Side-chain substitutions in a minibinder against a bacterial HTH arsR-type domain-containing protein

Target sequence: MNKETATHVFESLASGVRLDIYRLLVKAGLEGMVAGKIASTLAIAPNNLSFHLKAMTHAGLLSVVQEGRFQRYRANIPLMLELIAFLTEECCSGHPEQCASLRSASSCSPALLPTLDLPTPCDCKD

Starting binder sequence (90 residues): SLRNRRLARRVRRRGREIFREIFEEFLEENPEVFEELERRLEGVDDLDDIFKIFGEIALKVLELDPSLQDNYNAFDANLDYLEEQAKAQQ

Predicted starting complex, target first:
């Protein structure tokens, strides 16, 4: 991920309504959610929701798959993980072990936090 | 039931209003599509059948003019929402 892509993601999420949509779809996980259910769950007018879903899909934050009549939306969770990795790259002046107490104090799920152990064996894509 | 028939009539009316609004420009050049919608909805009181008809006609619009994907997505969101509201009232 580069700086331009990261900036675009932040600009696209700089809305209370879009944050609510994104977090709801993260909670829905791999199943995602059809547009009508998103609207009713968040109490958003359908035309207003459709505007945000179009913009967020265009920005790559969401994906959409047609299921017969229905449009099913999913959060692009891999993109968000890449953003977190981009922001935390080279943490703590190259001393990631110093972040252990910060990780322990976090309410963030351990599964979503960057690994502190270096290097990952047999993984050349790092 | 009489309550269910009144609900079905409201749903048919509201769904037609949304359809016409969202696909207004398309319907100016393809008025027979709206006429088909009205024919298929006539006297239909089962909510699942009503929403199936709306879905099928909207998909036909998209097949005839794929550039209307955004309009279809807006209609889908409105129709889904209408369906959830209607079923909560049964």
């Amino acid at each position: 991920m580069n700086k331009e892509t990261a900036t675009h993601v932040f600009e696209s999420l700089a809305s209370g309504v879009r944050l609510d949509i994104y977090r709801l779809l993260v909670k829905a996980g791999l199943e995602g959610m059809v547009a009508g259910k998103i609207a009713s769950t968040l109490a958003i007018a359908p035309n207003n929701l459709s505007f945000h879903l179009k913009a967020m899909t265009h920005a790559g934050l969401l994906s959409v798959v047609q299921e017969g009549r229905f449009q099913r939306y999913r959060a692009n969770i891999p993109l968000m993980l890449e953003l977190i990795a981009f922001l935390t790259e080279e943490c703590c002046s190259g001393h990631p072990e110093q972040c252990a107490s910060l990780r322990s104090a976090s309410s963030c799920s351990p599964a979503l936090l960057p690994t502190l152990d270096l290097p990952t064996p047999c993984d050349c894509k790092d | 039931s009489l309550r269910n028939r009144r609900l079905a009539r409201r749903v048919r009316r509201r769904g037609r209003e949304i359809f016409r609004e969202i696909f207004e420009e398309f319907l100016e050049e393809n008025p027979e599509v709206f006429e088909e919608l009205e024919r298929r909805l006539e006297g239909v009181d089962d909510l699942d059948d009503i929403f199936k008809i709306f879905g099928e006609i909207a998909l036909k619009v998209l097949e005839l003019d794929p550039s209307l994907q955004d309009n279809y997505n807006a209609f889908d969101a409105n129709l889904d929402y209408l369906e959830e509201q209607a079923k909560a009232q049964q």

The site on the target, a bacterial HTH arsR-type domain-containing protein, combined a helical surface (Ala35, Gly36, Ala39, Ser40, Pro46, Asn47 and Lys54) with a stretch of strand and loop (Gln66, Arg69, Phe70 and Gln71). The starting binder met it mainly through helix 4, with some help from helix 3. Each design was made from the best one so far, called the working design, and compared with it. All structures and effects described here are predictions from a model, and none was checked by experiment.

The first design carried Asp76Ala, and its predicted effect was about neutral. In binder helix 4, Asp76 had rested against target Phe70 and Gln71 and hydrogen-bonded to the Gln71 backbone. Alanine only grazed target Arg69 and Gln71, and binder Leu79 lost contact with Arg69. The aspartate thus appeared dispensable, but the starting sequence remained the working design.

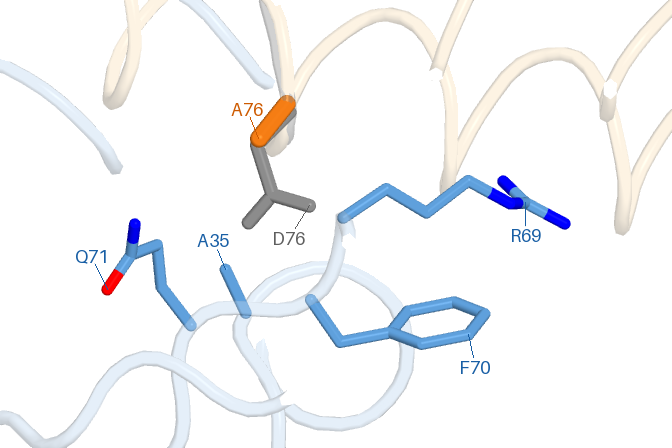
Asp76Ala, with the old side chain in gray, the new one in orange, and target Ala35, Arg69, Phe70 and Gln71 in blue. Dashes in these pictures mark polar contacts in a single prediction; the text goes by what most predictions agree on, which may be fewer bonds.

Asp80Glu and Glu84Lys, together in helix 4, were predicted to destabilize the complex greatly. Asp80 had hydrogen-bonded to the backbone of target Gly36, touched Phe70 and formed a salt bridge with Arg69, while Glu84 had hydrogen-bonded to target Ser40. The model could not place the variant reliably, and this design alone could not separate the longer acid from the charge reversal.

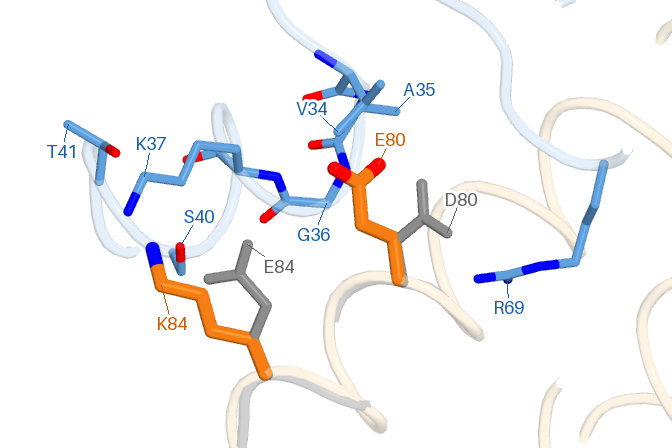
Asp80Glu and Glu84Lys laid onto the working design's pose, near target Gly36, Lys37, Ser40 and Arg69.

With Phe51Ile in helix 3 and Asp76Glu in helix 4, the modelled interaction became weaker. Phe51 had only brushed target Arg69, whereas Asp76 had sat against target Phe70 and Gln71. The new contacts were uncertain. Glutamate may have been too long for that space, or isoleucine may have disturbed the binder's own packing.

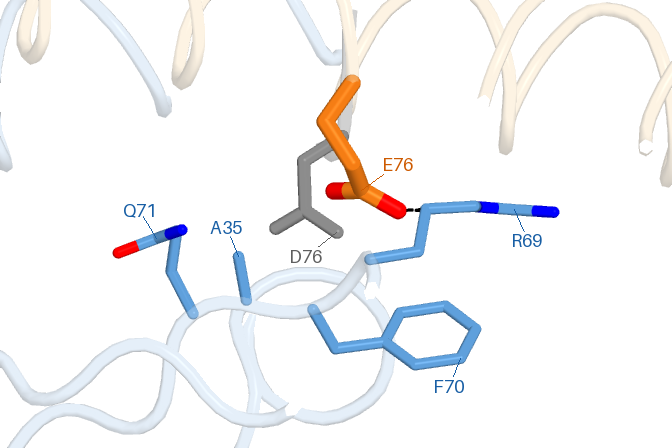
Asp76Glu beside target Ala35, Arg69, Phe70 and Gln71.

A design combining Leu62Tyr in helix 3 with Ala77Val in helix 4 was much less likely to bind, by the model. Leu62 had made marginal contact with target Gln66, and Ala77 with target Ala35, Gly36 and Pro46. No dependable arrangement emerged for the variant. Both substitutions added bulk, so crowding at either position was plausible.

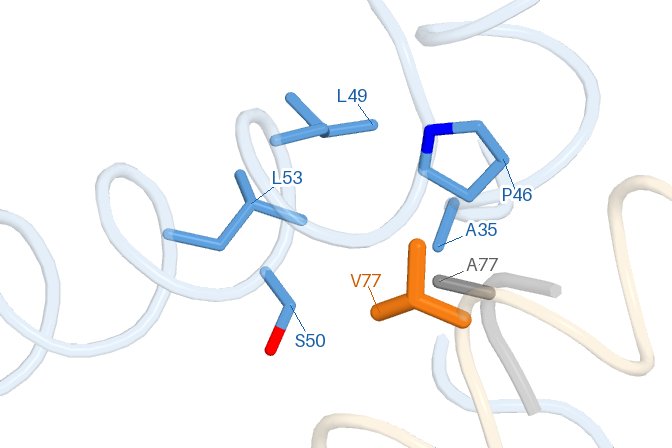
Ala77Val with target Ala35, Pro46, Leu49, Ser50 and Leu53.

Leu62Glu alone had a strongly negative predicted effect. The binding geometry became uncertain, and the leucine's faint contact with target Gln66 did not explain so large a loss. Leu62 may instead have supported the packing of the binder's helices, a role poorly suited to a charged side chain.

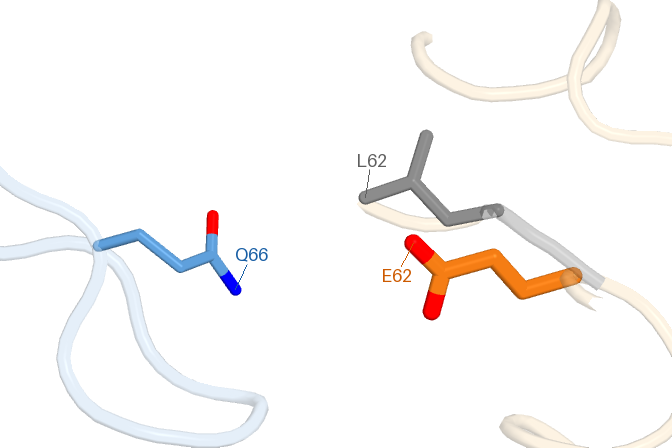
Leu62Glu next to target Gln66.

Leu59Asn, also in helix 3, made the modelled interaction far weaker. Leu59 had lain against target Arg69, whose long side chain offers hydrocarbon surface as well as charge. A polar asparagine would probably cover that surface poorly and might loosen the binder itself, although its contacts could not be established.

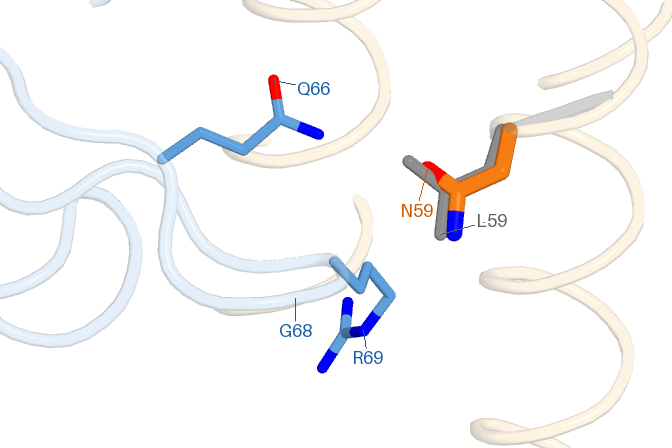
Leu59Asn superimposed on the working design's pose, with target Gln66, Gly68 and Arg69.

The helix 4 pair Asp70Asn and Leu79Phe was predicted to destabilize the complex severely. Asp70 had formed a salt bridge with target Lys54, and Leu79 had leaned on target Arg69. With no trustworthy structure for the variant, the loss could have reflected the missing negative charge, the larger ring, or both.

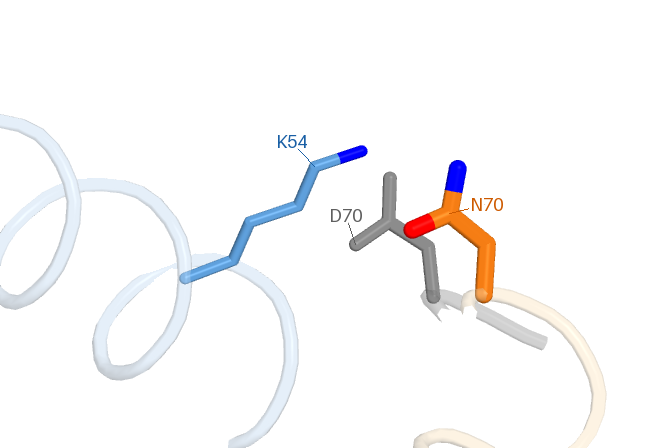
Asp70Asn beside target Lys54.

For Asn78Leu, the predicted effect was large and negative. In helix 4, Asn78 had nestled against target Pro46 and hydrogen-bonded to Asn47. Leucine is similar in size but its side chain cannot form that bond, suggesting that the amide mattered. The model gave no clear placement for this binder.

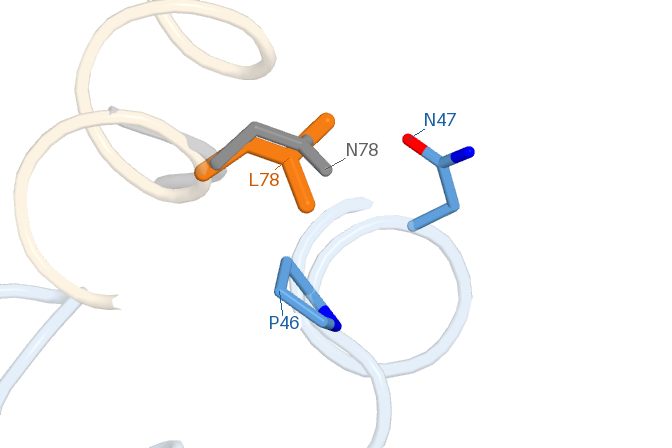
Asn78Leu laid onto the working design's pose, with target Pro46 and Asn47.

Ala77Tyr left the binder far less likely to bind, according to the model. The alanine methyl had been just within reach of target Ala35, Gly36 and Pro46. The variant's contacts were unresolved, but a tyrosine ring probably needed more room than this close approach of helices allowed.

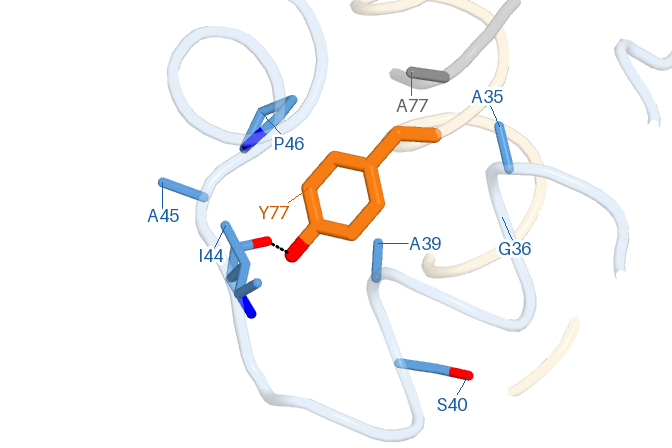
Ala77Tyr among target residues including Ala35, Gly36, Ala39 and Pro46.

The modelled interaction weakened sharply with Asp76Leu. The substitution removed the group that had hydrogen-bonded to the backbone of target Gln71, and no reliable complex was obtained. Because alanine had given up the same bond without penalty, the branched, nonpolar bulk of leucine was the likelier cause.

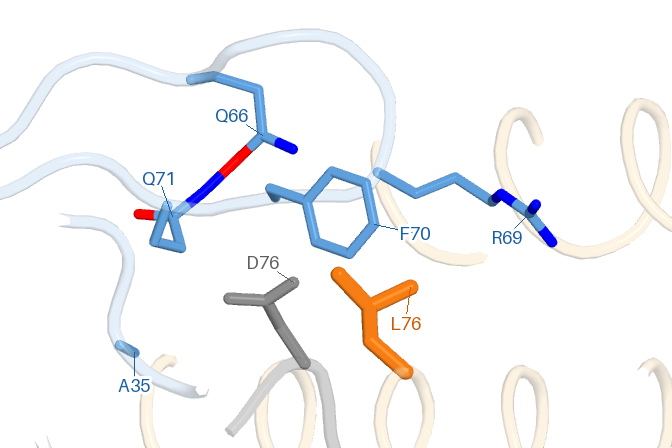
Asp76Leu with target Ala35, Gln66, Arg69, Phe70 and Gln71.

Asp80Glu on its own was predicted to stabilize the complex and entered the working design. Glutamate kept the hydrogen bond to the target Gly36 backbone and the contacts with Gly36 and Phe70. It gave up the salt bridge with Arg69 but reached target Val34 and Ala35, so the extra methylene apparently improved the fit. The earlier loss with Asp80Glu and Glu84Lys therefore pointed to the lysine.

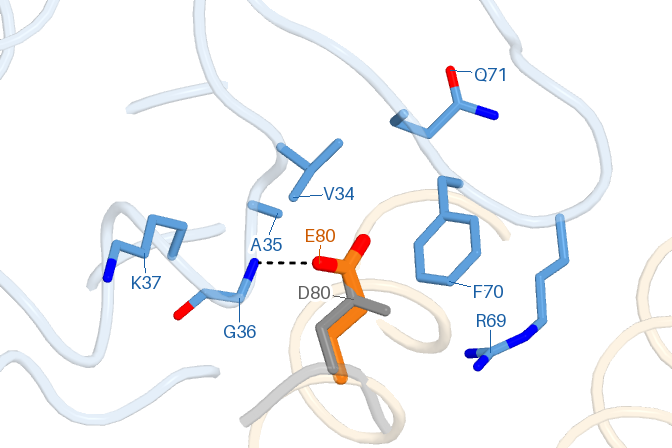
Asp80Glu among target residues including Val34, Ala35, Gly36, Arg69 and Phe70.

On this background, Asn73Leu had a strongly negative predicted effect. Asn73, in helix 4, had lain against target Gln71, and in the starting design had also hydrogen-bonded to it. The new contacts could not be assigned, but leucine was presumably a poor neighbour for the polar glutamine.

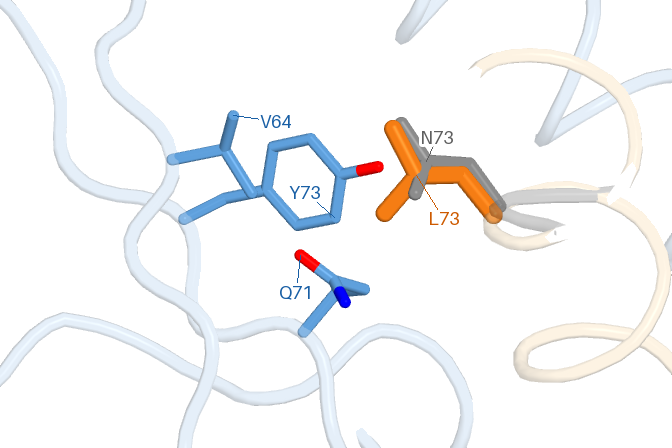
Asn73Leu superimposed on the working design's pose, with target Val64, Gln71 and Tyr73.

By the model, Asn78Val made binding much less likely. Asn78 had still touched target Pro46 and hydrogen-bonded to Asn47, whereas the valine variant had no well-defined position. Similar losses with nonpolar residues of different sizes supported a need for the hydrogen bond.

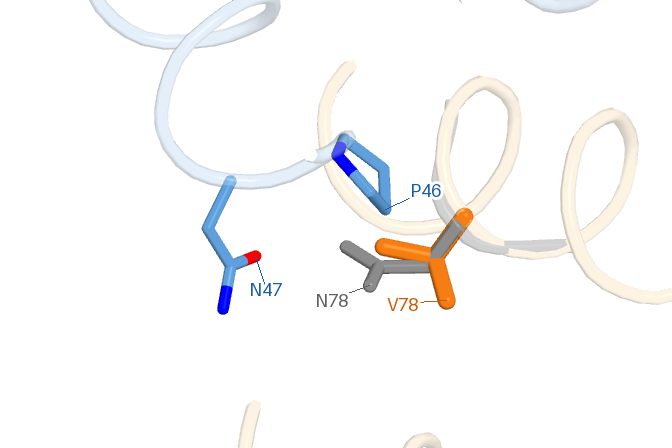
Asn78Val laid onto the working design's pose, with target Pro46 and Asn47.

Arg10Glu with Asp76Ala strengthened the modelled interaction, and both were carried forward. Position 10, in helix 1, had no persistent target contact before or after. Ala76 again gave up the aspartate's contacts with target Phe70 and Gln71, keeping only a light touch on Arg69 and Gln71, but binder Glu80 now took over the hydrogen bond to the Gln71 backbone while leaving Val34 and Ala35. Binder Asn73 regained its hydrogen bond to target Gln71, and binder Tyr81 reached target Ala39. A small, uncharged residue at 76 may have made way for Glu80, although a contribution from Arg10Glu could not be separated.

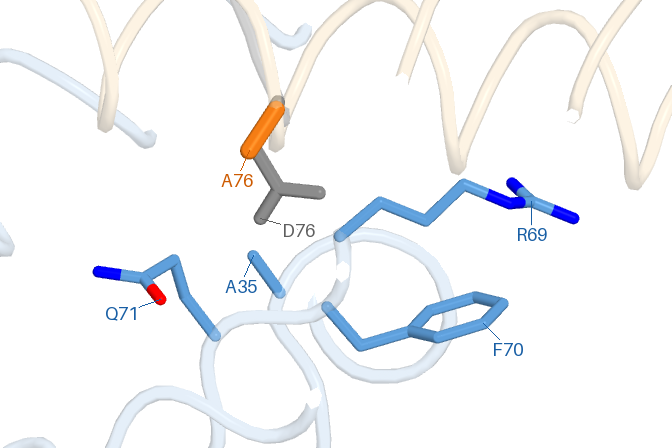
Asp76Ala beside target Ala35, Arg69, Phe70 and Gln71.

Asn73Glu and Asn78Phe together were predicted to destabilize the complex greatly. The asparagines had hydrogen-bonded to target Gln71 and Asn47, respectively. A glutamate side chain cannot donate a hydrogen bond as an amide does, and phenylalanine is large and nonpolar. Either could have been responsible, and the model offered no credible arrangement to examine.

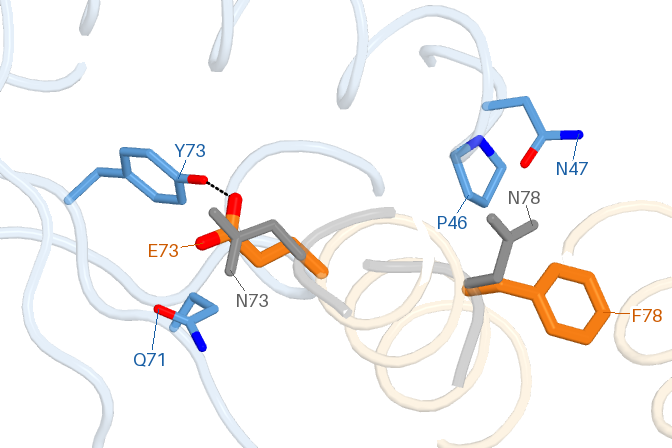
Asn73Glu and Asn78Phe with target Pro46, Asn47, Gln71 and Tyr73.

With Ala76Leu, the modelled interaction became far weaker. Alanine had only skimmed target Arg69 and Gln71, and the leucine variant could not be positioned with confidence. The result echoed Asp76Leu and again suggested too little room for a bulky side chain.

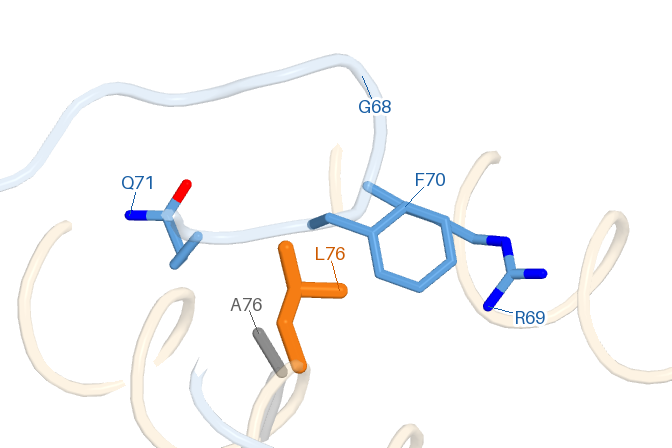
Ala76Leu superimposed on the working design's pose, with target Gly68, Arg69, Phe70 and Gln71.

Lys52Asp, in helix 3, had a positive predicted effect and was retained. Lysine had made only glancing contact with target Arg69, placing like charges near each other, whereas aspartate formed a salt bridge with it. The gain probably came from turning a repulsion into an attraction.

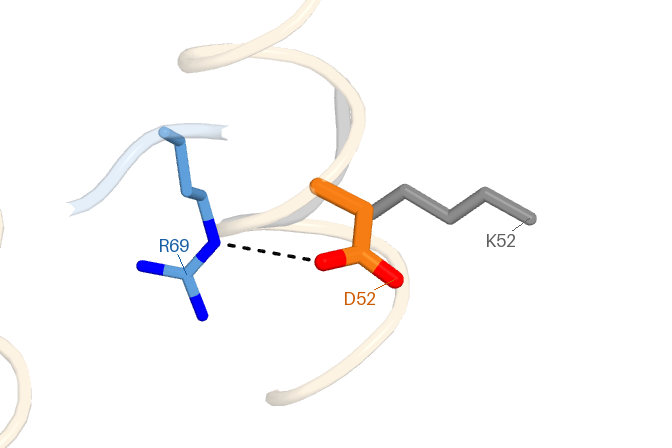
Lys52Asp next to target Arg69.

The best design overall carried Arg10Glu, Lys52Asp, Asp76Ala and Asp80Glu. Its interface was predicted with confidence, and by the model it was far more likely to bind than the starting design.

Final binder sequence: SLRNRRLAREVRRRGREIFREIFEEFLEENPEVFEELERRLEGVDDLDDIFDIFGEIALKVLELDPSLQDNYNAFAANLEYLEEQAKAQQ

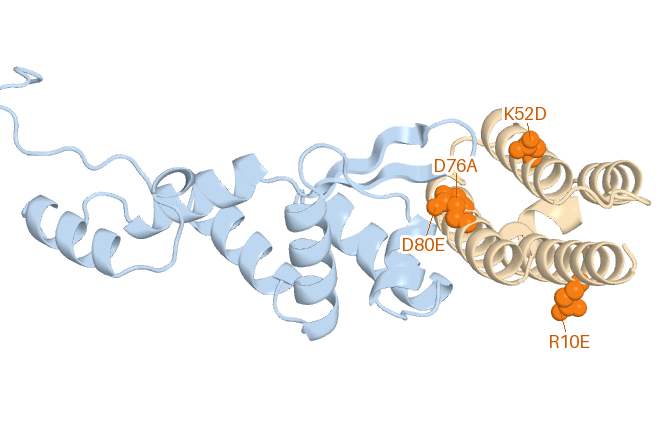
The whole final complex, with the target in pale blue, the binder in pale orange and the side chains that differ from the start as orange spheres.

Taken together, the predictions favored a largely polar interface carried by binder helix 4, with acids facing the target's basic residues. In the final model, binder Asp52 and Glu83 formed salt bridges with target Arg69, and binder Asp70 with target Lys54. Glutamate was preferred to aspartate at binder position 80, where it lay against target Phe70 and hydrogen-bonded to the backbone of Ala35, Gly36 and Gln71. Asparagine was favored at binder positions 73 and 78, for hydrogen bonds to target Gln71 and Asn47. The ring of binder Tyr81 covered target Ala39, Ser40 and Pro46, although neither Tyr81 nor Glu83 was varied, and Asp70 was changed only in a pair.

The predictions also favored small side chains at binder positions 76 and 77, and keeping leucine at 59 and 62, possibly to support the fold. They argued against bulk at 76 or 77, nonpolar residues at 73 or 78, polar replacements at 59 or 62, and lysine at 52 or 84.